The target is a GAF domain-containing protein from Paenibacillus.

Target sequence: MNNKSAFQLELDEARAQCGYDFMGLAMVQPAEYHYVIRWVYVSGNRNERYRRIVLRSGKGIAGIVFKTGKPLLIPSMEQYAEADSLFNYPIVQSEQLRSVVAVPIWREGRVEGVLLGAYRDDRCVTEMMLQQLIRQAQDGFQNIHGIEEVSP

Starting minibinder sequence: DKISKEVYDIIDPFFDSLAARLRKKTPGIDGIILDVNEDEDSNAASLDLYVLINGEIKFFSKEFNKKTDPNDFDFFQKIFDEFFKEVLQ

Structure prediction before any mutation:
């Protein structure tokens, strides 16, 4: 058993407590030229497409939050997203997310991951939910670090 | 029928390796996505690879048979080696 199994359980519990349709934990992968951010744990997912998305810093929800180090609150994806593009918001497309909140996980002055919560229906994420997710990122997912250095 | 978890368990490590190899060779890659597309009415499926390089999306597709190919490790290794070669061309 490794830390990844414990993070899955923690993510499942967070989703149940907060009532999100979908939650994801993205982690930073070491790279020689660029940081890569991957969705490693998901809860409430309808498919496994997240496993086959690799984005550099600044791309997608996780990449933007990683690059800026700041939360992202999107009450309505329909009003936020530009024209549909395969690489703009792949997780949003793959999981049909309509309202998204995502926060960086800061450890020792670095972003080590990104925690995302989302709805698929007409509910909208709120500032209160954002603050709650920030606290979860601060208090949970202990000993988080990047994805293992030797990728397959 | 649908592609089984066992087939994805073969595909996913190959995808991870392909992505790592491509990033090592080409620093201009901004994103890599692999879609597994299937027709529930037939045995045909495809691996659709999208690579975002220098603002341009390149597309590559390899077909396979859901019944005859799904657990063939050597077959998938060949497919992913071909993807690697083609993306670098």
């Amino acid at each position: 058993m490794n830390n990844k199994s414990a993070f899955q359980l923690e993510l499942d519990e967070a989703r149940a407590q907060c009532g999100y349709d979908f939650m994801g934990l993205a982690m930073v992968q070491p790279a020689e030229y660029h940081y890569v951010i991957r969705w490693v744990y998901v809860s409430g997912n309808r498919n496994e497409r997240y496993r086959r998305i690799v984005l550099r810093s600044g791309k997608g929800i996780a990449g933007i939050v990683f690059k800026t180090g700041k939360p992202l609150l999107i009450p309505s994806m329909e009003q936020y997203a530009e024209a549909d593009s395969l690489f703009n918001y792949p997780i949003v497309q793959s999981e049909q997310l309509r309202s998204v909140v995502a926060v960086p996980i800061w450890r020792e002055g670095r972003v080590e991951g990104v925690l995302l919560g989302a709805y698929r229906d007409d509910r909208c994420v709120t500032e209160m939910m954002l603050q709650q997710l920030i606290r979860q990122a601060q208090d949970g997912f202990q000993n988080i670090h990047g994805i293992e250095e030797v990728s397959p | 029928d649908k592609i089984s978890k066992e087939v994805y368990d073969i595909i996913d490590p190959f995808f991870d390796s392909l992505a790592a190899r491509l990033r090592k060779k080409t620093p201009g890659i901004d994103g890599i996505i692999l879609d597994v597309n299937e027709d529930e009415d037939s045995n045909a499926a495809s691996l659709d690879l999208y690579v975002l390089i220098n603002g341009e999306i390149k597309f590559f597709s390899k077909e396979f048979n859901k019944k005859t190919d799904p657990n063939d490790f050597d077959f998938f290794q060949k497919i992913f080696d071909e993807f690697f070669k083609e993306v670098l061309q």

All structures and effects described here come from computational predictions assessed at the binding interface, not from measurements.

The first design carries R23F, in the binder's first helix, where Arg23 packs on target Val36. It is predicted to outperform the starting design in binding and becomes the template. Phe23 keeps Val36 and adds target His34, Val54 and Arg56. A hydrophobic side chain probably suits this partly nonpolar patch better than a positive charge near Arg56.

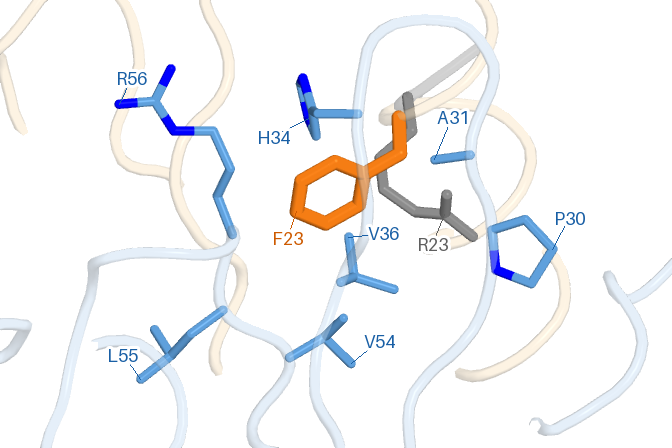
R23F near target His34, Val36, Val54 and Arg56, with the old side chain gray, the new one orange and target residues blue. Here and below, any dashes link polar atoms that lie close in one sampled model; some don't hold up in repeat predictions, and the text doesn't count them.

F15E/P27M changes Phe15, which packs from the first helix onto target Arg52 and Val54, and Pro27, a loop residue with no steady target contact in the template. What the pair does is sharply reduce predicted binding, so the template stays. No reliable bound arrangement emerges. Replacing a packed ring with a charge is a plausible cause, though the mutations are not tested separately.

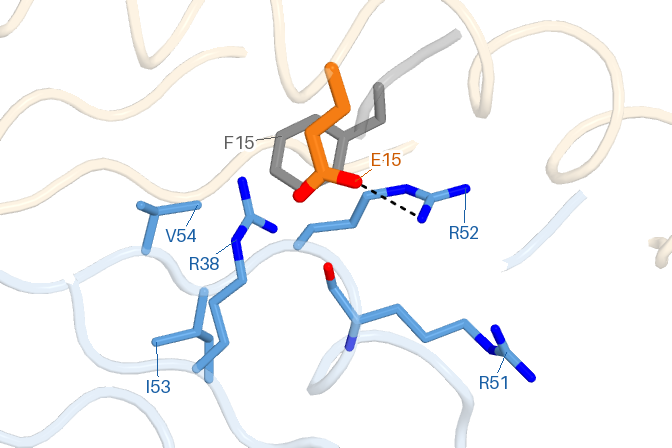
F15E near target Arg52 and Val54.

In the second strand, Y50M replaces a tyrosine resting on target Leu86 and Phe87. It pushes predicted binding downward and is dropped. Met50 touches the same two residues, and binder Pro27 and Ile29 gain backbone hydrogen bonds to target Arg56, so the contacts do not explain the decline.

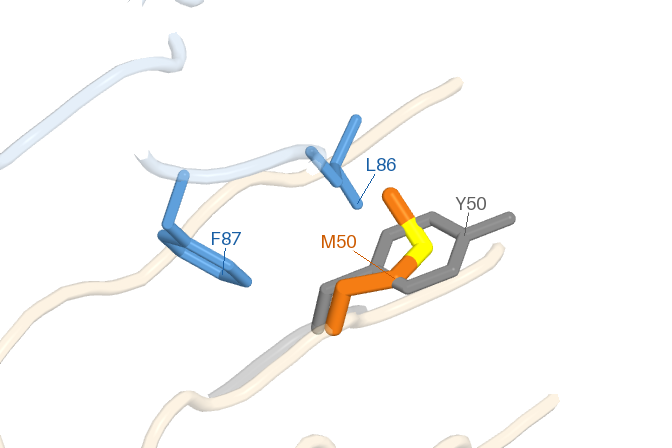
Y50M beside target Leu86 and Phe87.

P27F/L34W alters the loop proline and first-strand Leu34, which both packs on target Arg52 and pairs with its backbone. This design is predicted to fall far short of the template and is set aside. Phe27 reaches target Tyr33 and Arg56, and Trp34 keeps both Arg52 interactions, but the binder's helix loses contact with target Val150 and Pro152. The bulkier rings may shift the binder, though neither can be blamed alone.

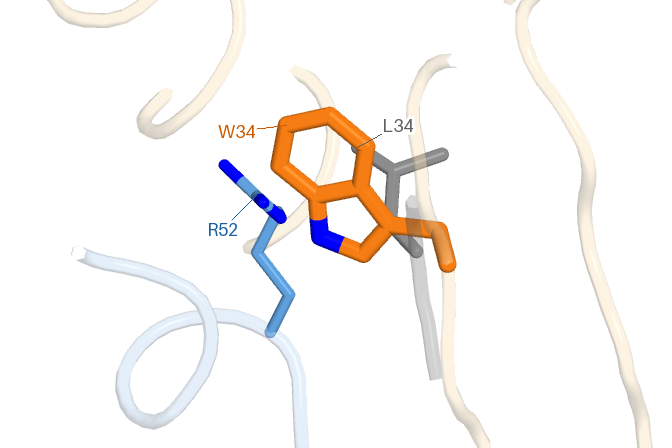
L34W beside target Arg52.

V36A shortens a first-strand residue that only grazes target Arg52. Its predicted effect is to reduce binding, and Val36 stays in the binder. Ala36 has no steady target contact. The valine may help through that light touch or by supporting the strand, a shape that valine favors more than alanine does.

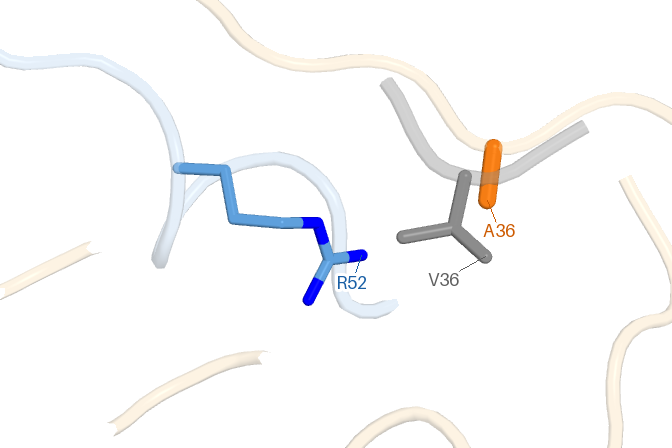
V36A near target Arg52.

F23S/G31V replaces the ring lying on target His34, Val36, Val54 and Arg56, along with a first-strand glycine that brushes target Val54, Leu55 and Phe87. The pair pushes predicted binding far downward and is not kept. Ser23 hardly reaches His34 and Val36, while Val31 packs on target Leu55 and Lys59. Binder Ile33 and Leu52 lose target Leu86 and Phe87, respectively. Lost helix packing and crowding at the strand could both contribute.

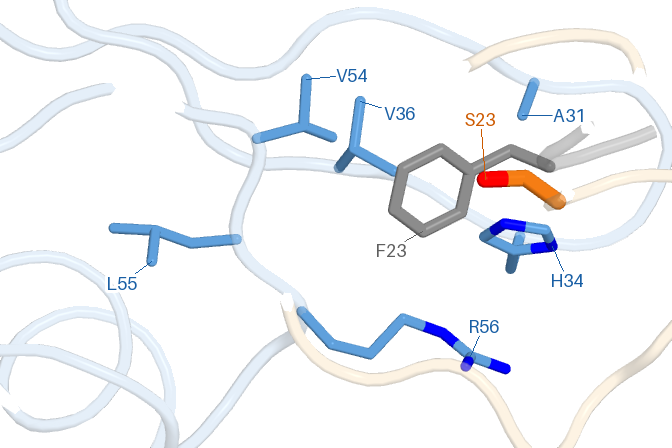
F23S near target His34, Val36, Val54 and Arg56.

I33Y changes a first-strand isoleucine nestled among target Ile53, Leu86, Phe87 and Pro90. The design is predicted to underperform the template, which stays. The tyrosine keeps Ile53 and Pro90 and hydrogen-bonds to the Phe87 backbone, but no longer packs on Leu86 or Phe87. Binder Tyr50 also loses Leu86, and Asp30 trades its salt bridge with target Arg56 for one with Lys59. The hydrogen bond apparently cannot make up for a poorer hydrophobic fit.

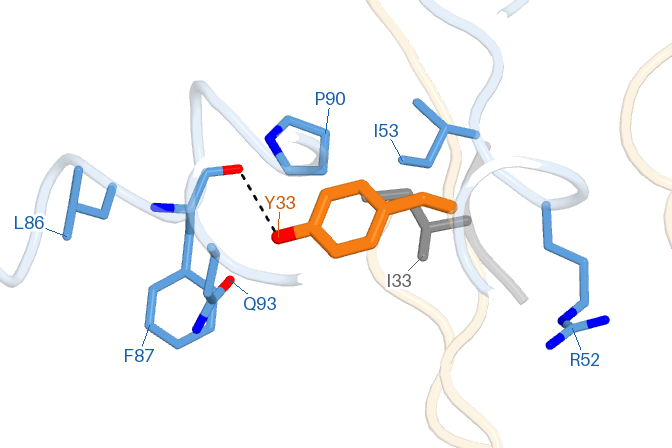
I33Y among target Ile53, Leu86, Phe87 and Pro90.

Y50P returns to the tyrosine on target Leu86 and Phe87. What it does is leave predicted binding about as it was, and it is not adopted. Pro50 packs on both residues. An aromatic ring therefore seems unnecessary here, although the contacts do not reveal why proline fares better than methionine.

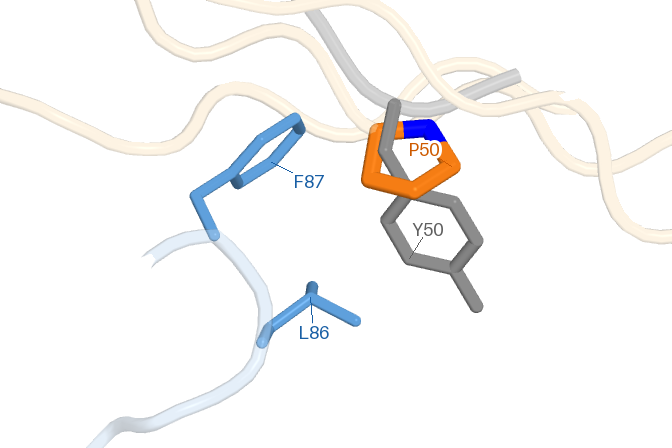
Y50P beside target Leu86 and Phe87.

L34I swaps the leucine that packs and pairs with target Arg52 for its isomer. This pushes modelled binding steeply downward, so Leu34 stays. Ile34 keeps both interactions, and binder Ala19 even gains contact with target Val54, leaving the loss unexplained by contacts. Branching closer to the backbone may fit poorly in this spot.

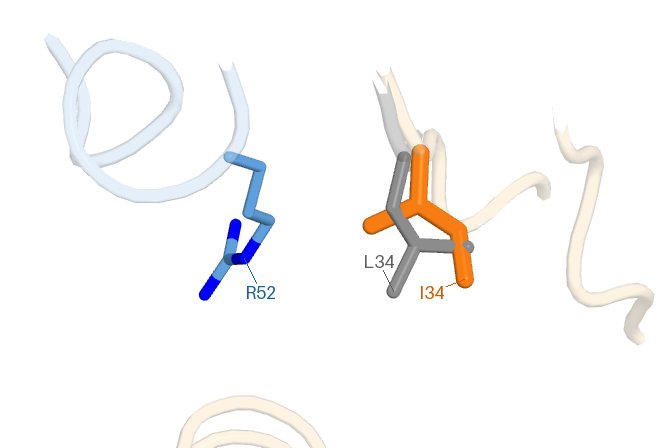
L34I beside target Arg52.

F23W/I33V enlarges the ring on the target's His34, Val36, Val54 and Arg56 patch and trims the isoleucine among target Ile53, Leu86, Phe87 and Pro90. The design is predicted to bind far less well than the template and is discarded. Trp23 retains the same partners, whereas Val33 loses Leu86 and Pro90. An underfilled pocket is a likely factor, but the tryptophan may also carry a cost.

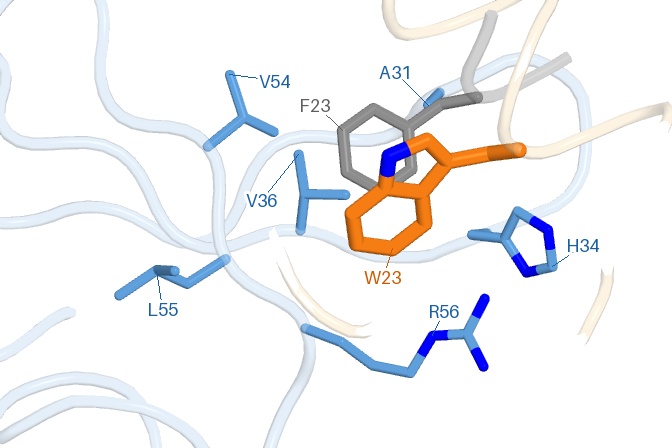
F23W near target His34, Val36, Val54 and Arg56.

R21E reverses the charge of a first-helix residue that packs on Pro152, the target's last residue. Predicted binding is left much as it was, and the template is unchanged. Glu21 makes no steady contact, and binder Ala20 and Lys24 lose target Val150 and Glu32. These peripheral contacts appear to contribute little.

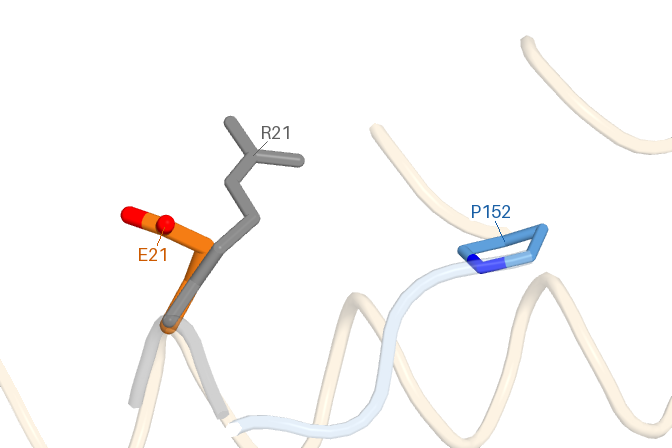
R21E near target Pro152.

D30K/I33H changes the pocket isoleucine together with first-strand Asp30, which pairs with the backbone of target Arg56, forms a salt bridge with its side chain and packs on target Lys59. The pair drives predicted binding far downward and is dropped. The binder has no dependable modelled position on the target. Lysine would face two positive residues and histidine would bring polarity into a hydrophobic pocket, so either could be responsible.

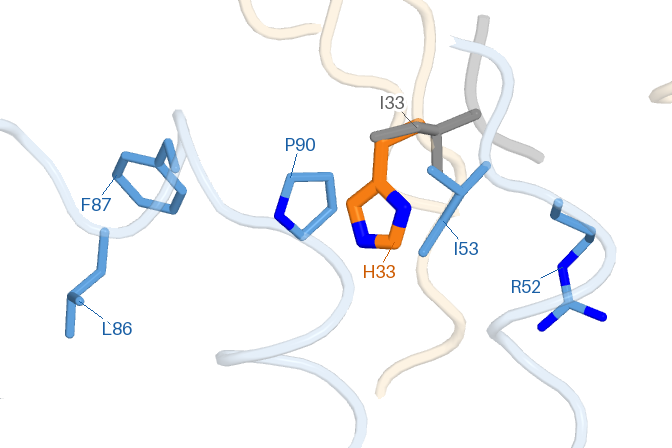
I33H among target Ile53, Leu86, Phe87 and Pro90.

F23V/P27W replaces the ring on the target's Val36 patch and the loop proline, which has no steady partner. This design is predicted to underperform the template and is not carried forward. Val23 holds target His34 and Val36 but loses Val54 and Arg56, and Trp27 finds no lasting contact. Reduced coverage of the patch may matter, though the loop mutation could too.

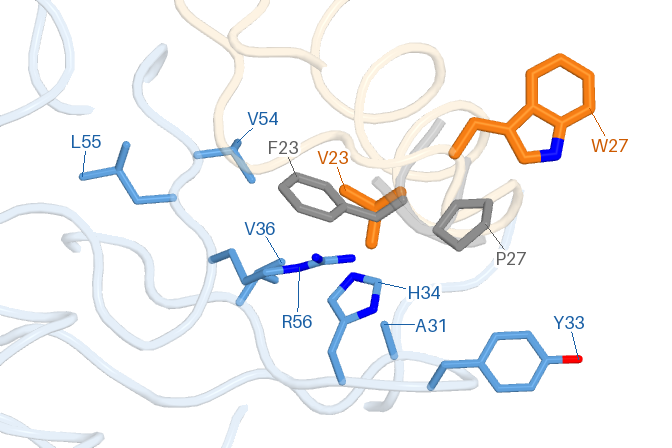
F23V/P27W near target Tyr33, His34, Val36, Val54 and Arg56.

P13S/D30E changes a first-helix proline with no steady target contact and the aspartate that bridges to target Arg56 and packs on Lys59. What the pair does is boost predicted binding, making this design the template. Glu30 keeps the backbone pairing and forms salt bridges with both Arg56 and Lys59, and binder Val36 now packs on target Arg52. Ser13 remains out of contact. Glutamate's longer reach is a plausible explanation, but removing a proline may also help the helix.

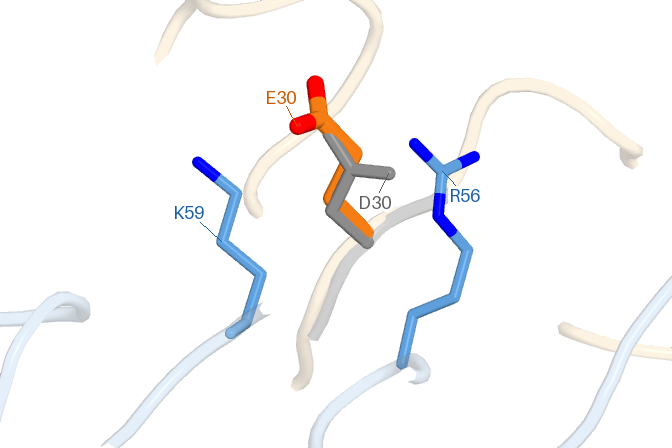
D30E beside target Arg56 and Lys59.

F23L replaces the phenylalanine, which in the new template packs on target His34, Val36 and Val54. It pushes predicted binding neither up nor down to any clear degree, so Phe23 stays. Leu23 packs on target Ala31 and Val36, binder Lys24 gains target Pro152, and Glu30 loses its Arg56 salt bridge. A sizable hydrophobic side chain seems sufficient here even without a ring.

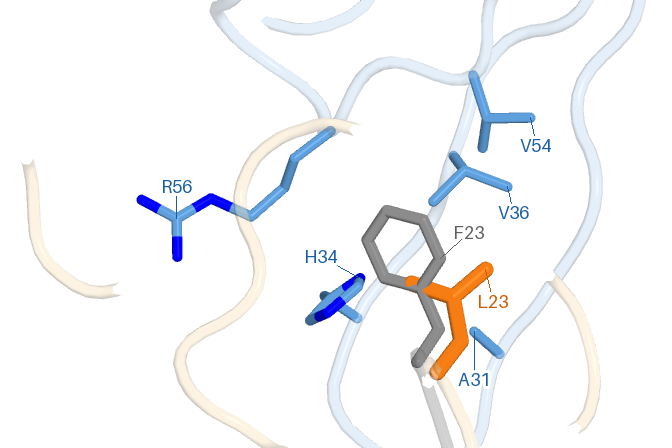
F23L near target Ala31, His34, Val36 and Val54.

In the third strand, I57T changes a residue that packs on target Phe87. The design is predicted to roughly match the template and is not adopted. Thr57 still touches Phe87, suggesting that a smaller, more polar branched residue can serve here.

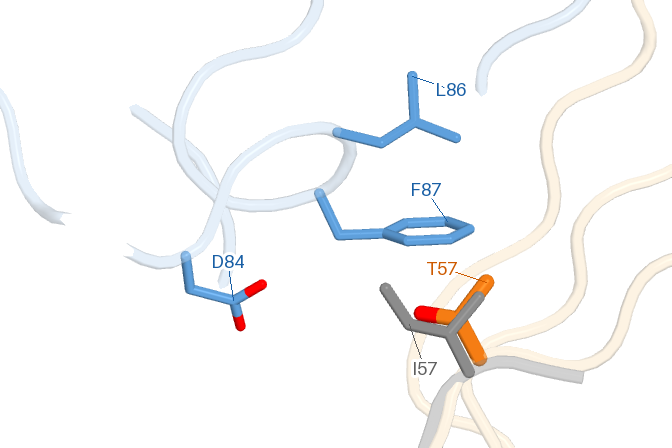
I57T beside target Phe87.

The best design overall carries P13S/R23F/D30E. It is predicted to bind far better than the starting design, with a confidently modelled interface.

Final sequence: DKISKEVYDIIDSFFDSLAARLFKKTPGIEGIILDVNEDEDSNAASLDLYVLINGEIKFFSKEFNKKTDPNDFDFFQKIFDEFFKEVLQ

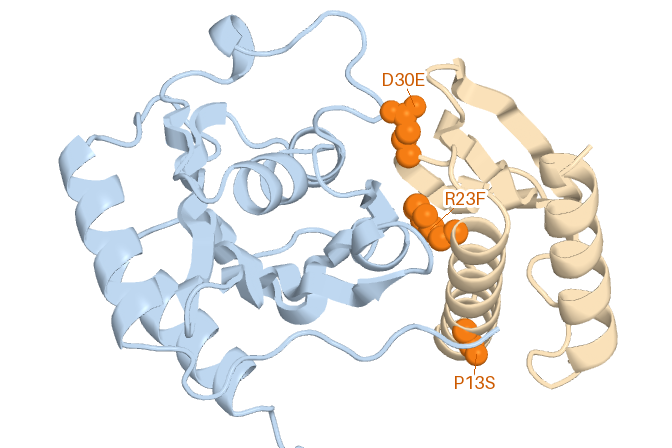
The final complex, with the target pale blue, the binder pale orange and the side chains at P13S, R23F and D30E as orange spheres.

The predictions favor a binder whose first strand pairs through positions 30, 32 and 34 with the backbone of target Arg56, Val54 and Arg52. Along that strand they favor an acidic residue at 30 facing target Arg56 and Lys59, with glutamate reaching both, and isoleucine at 33 among target Ile53, Leu86, Phe87 and Pro90. Leucine at 34 and valine at 36 are preferred beside target Arg52. Binder Tyr50, Leu52 and Ile57 cover target Phe87, with proline tolerated at 50 and threonine at 57.

On the helix, the predictions favor phenylalanine or leucine at 23 against target Val36. The best design also keeps Phe15 on target Arg52 and Val54, Tyr8 on Arg52, and salt bridges from Asp12 and Asp16 to target Arg52 and Arg38, though none of these is tested alone.

The predictions argue against tyrosine at 33, isoleucine at 34, alanine at 36 and methionine at 50. Glutamate at 15, a small residue or tryptophan at 23, larger residues at 27, lysine at 30, valine at 31, valine or histidine at 33 and tryptophan at 34 also warrant caution, although each appears only alongside a second mutation.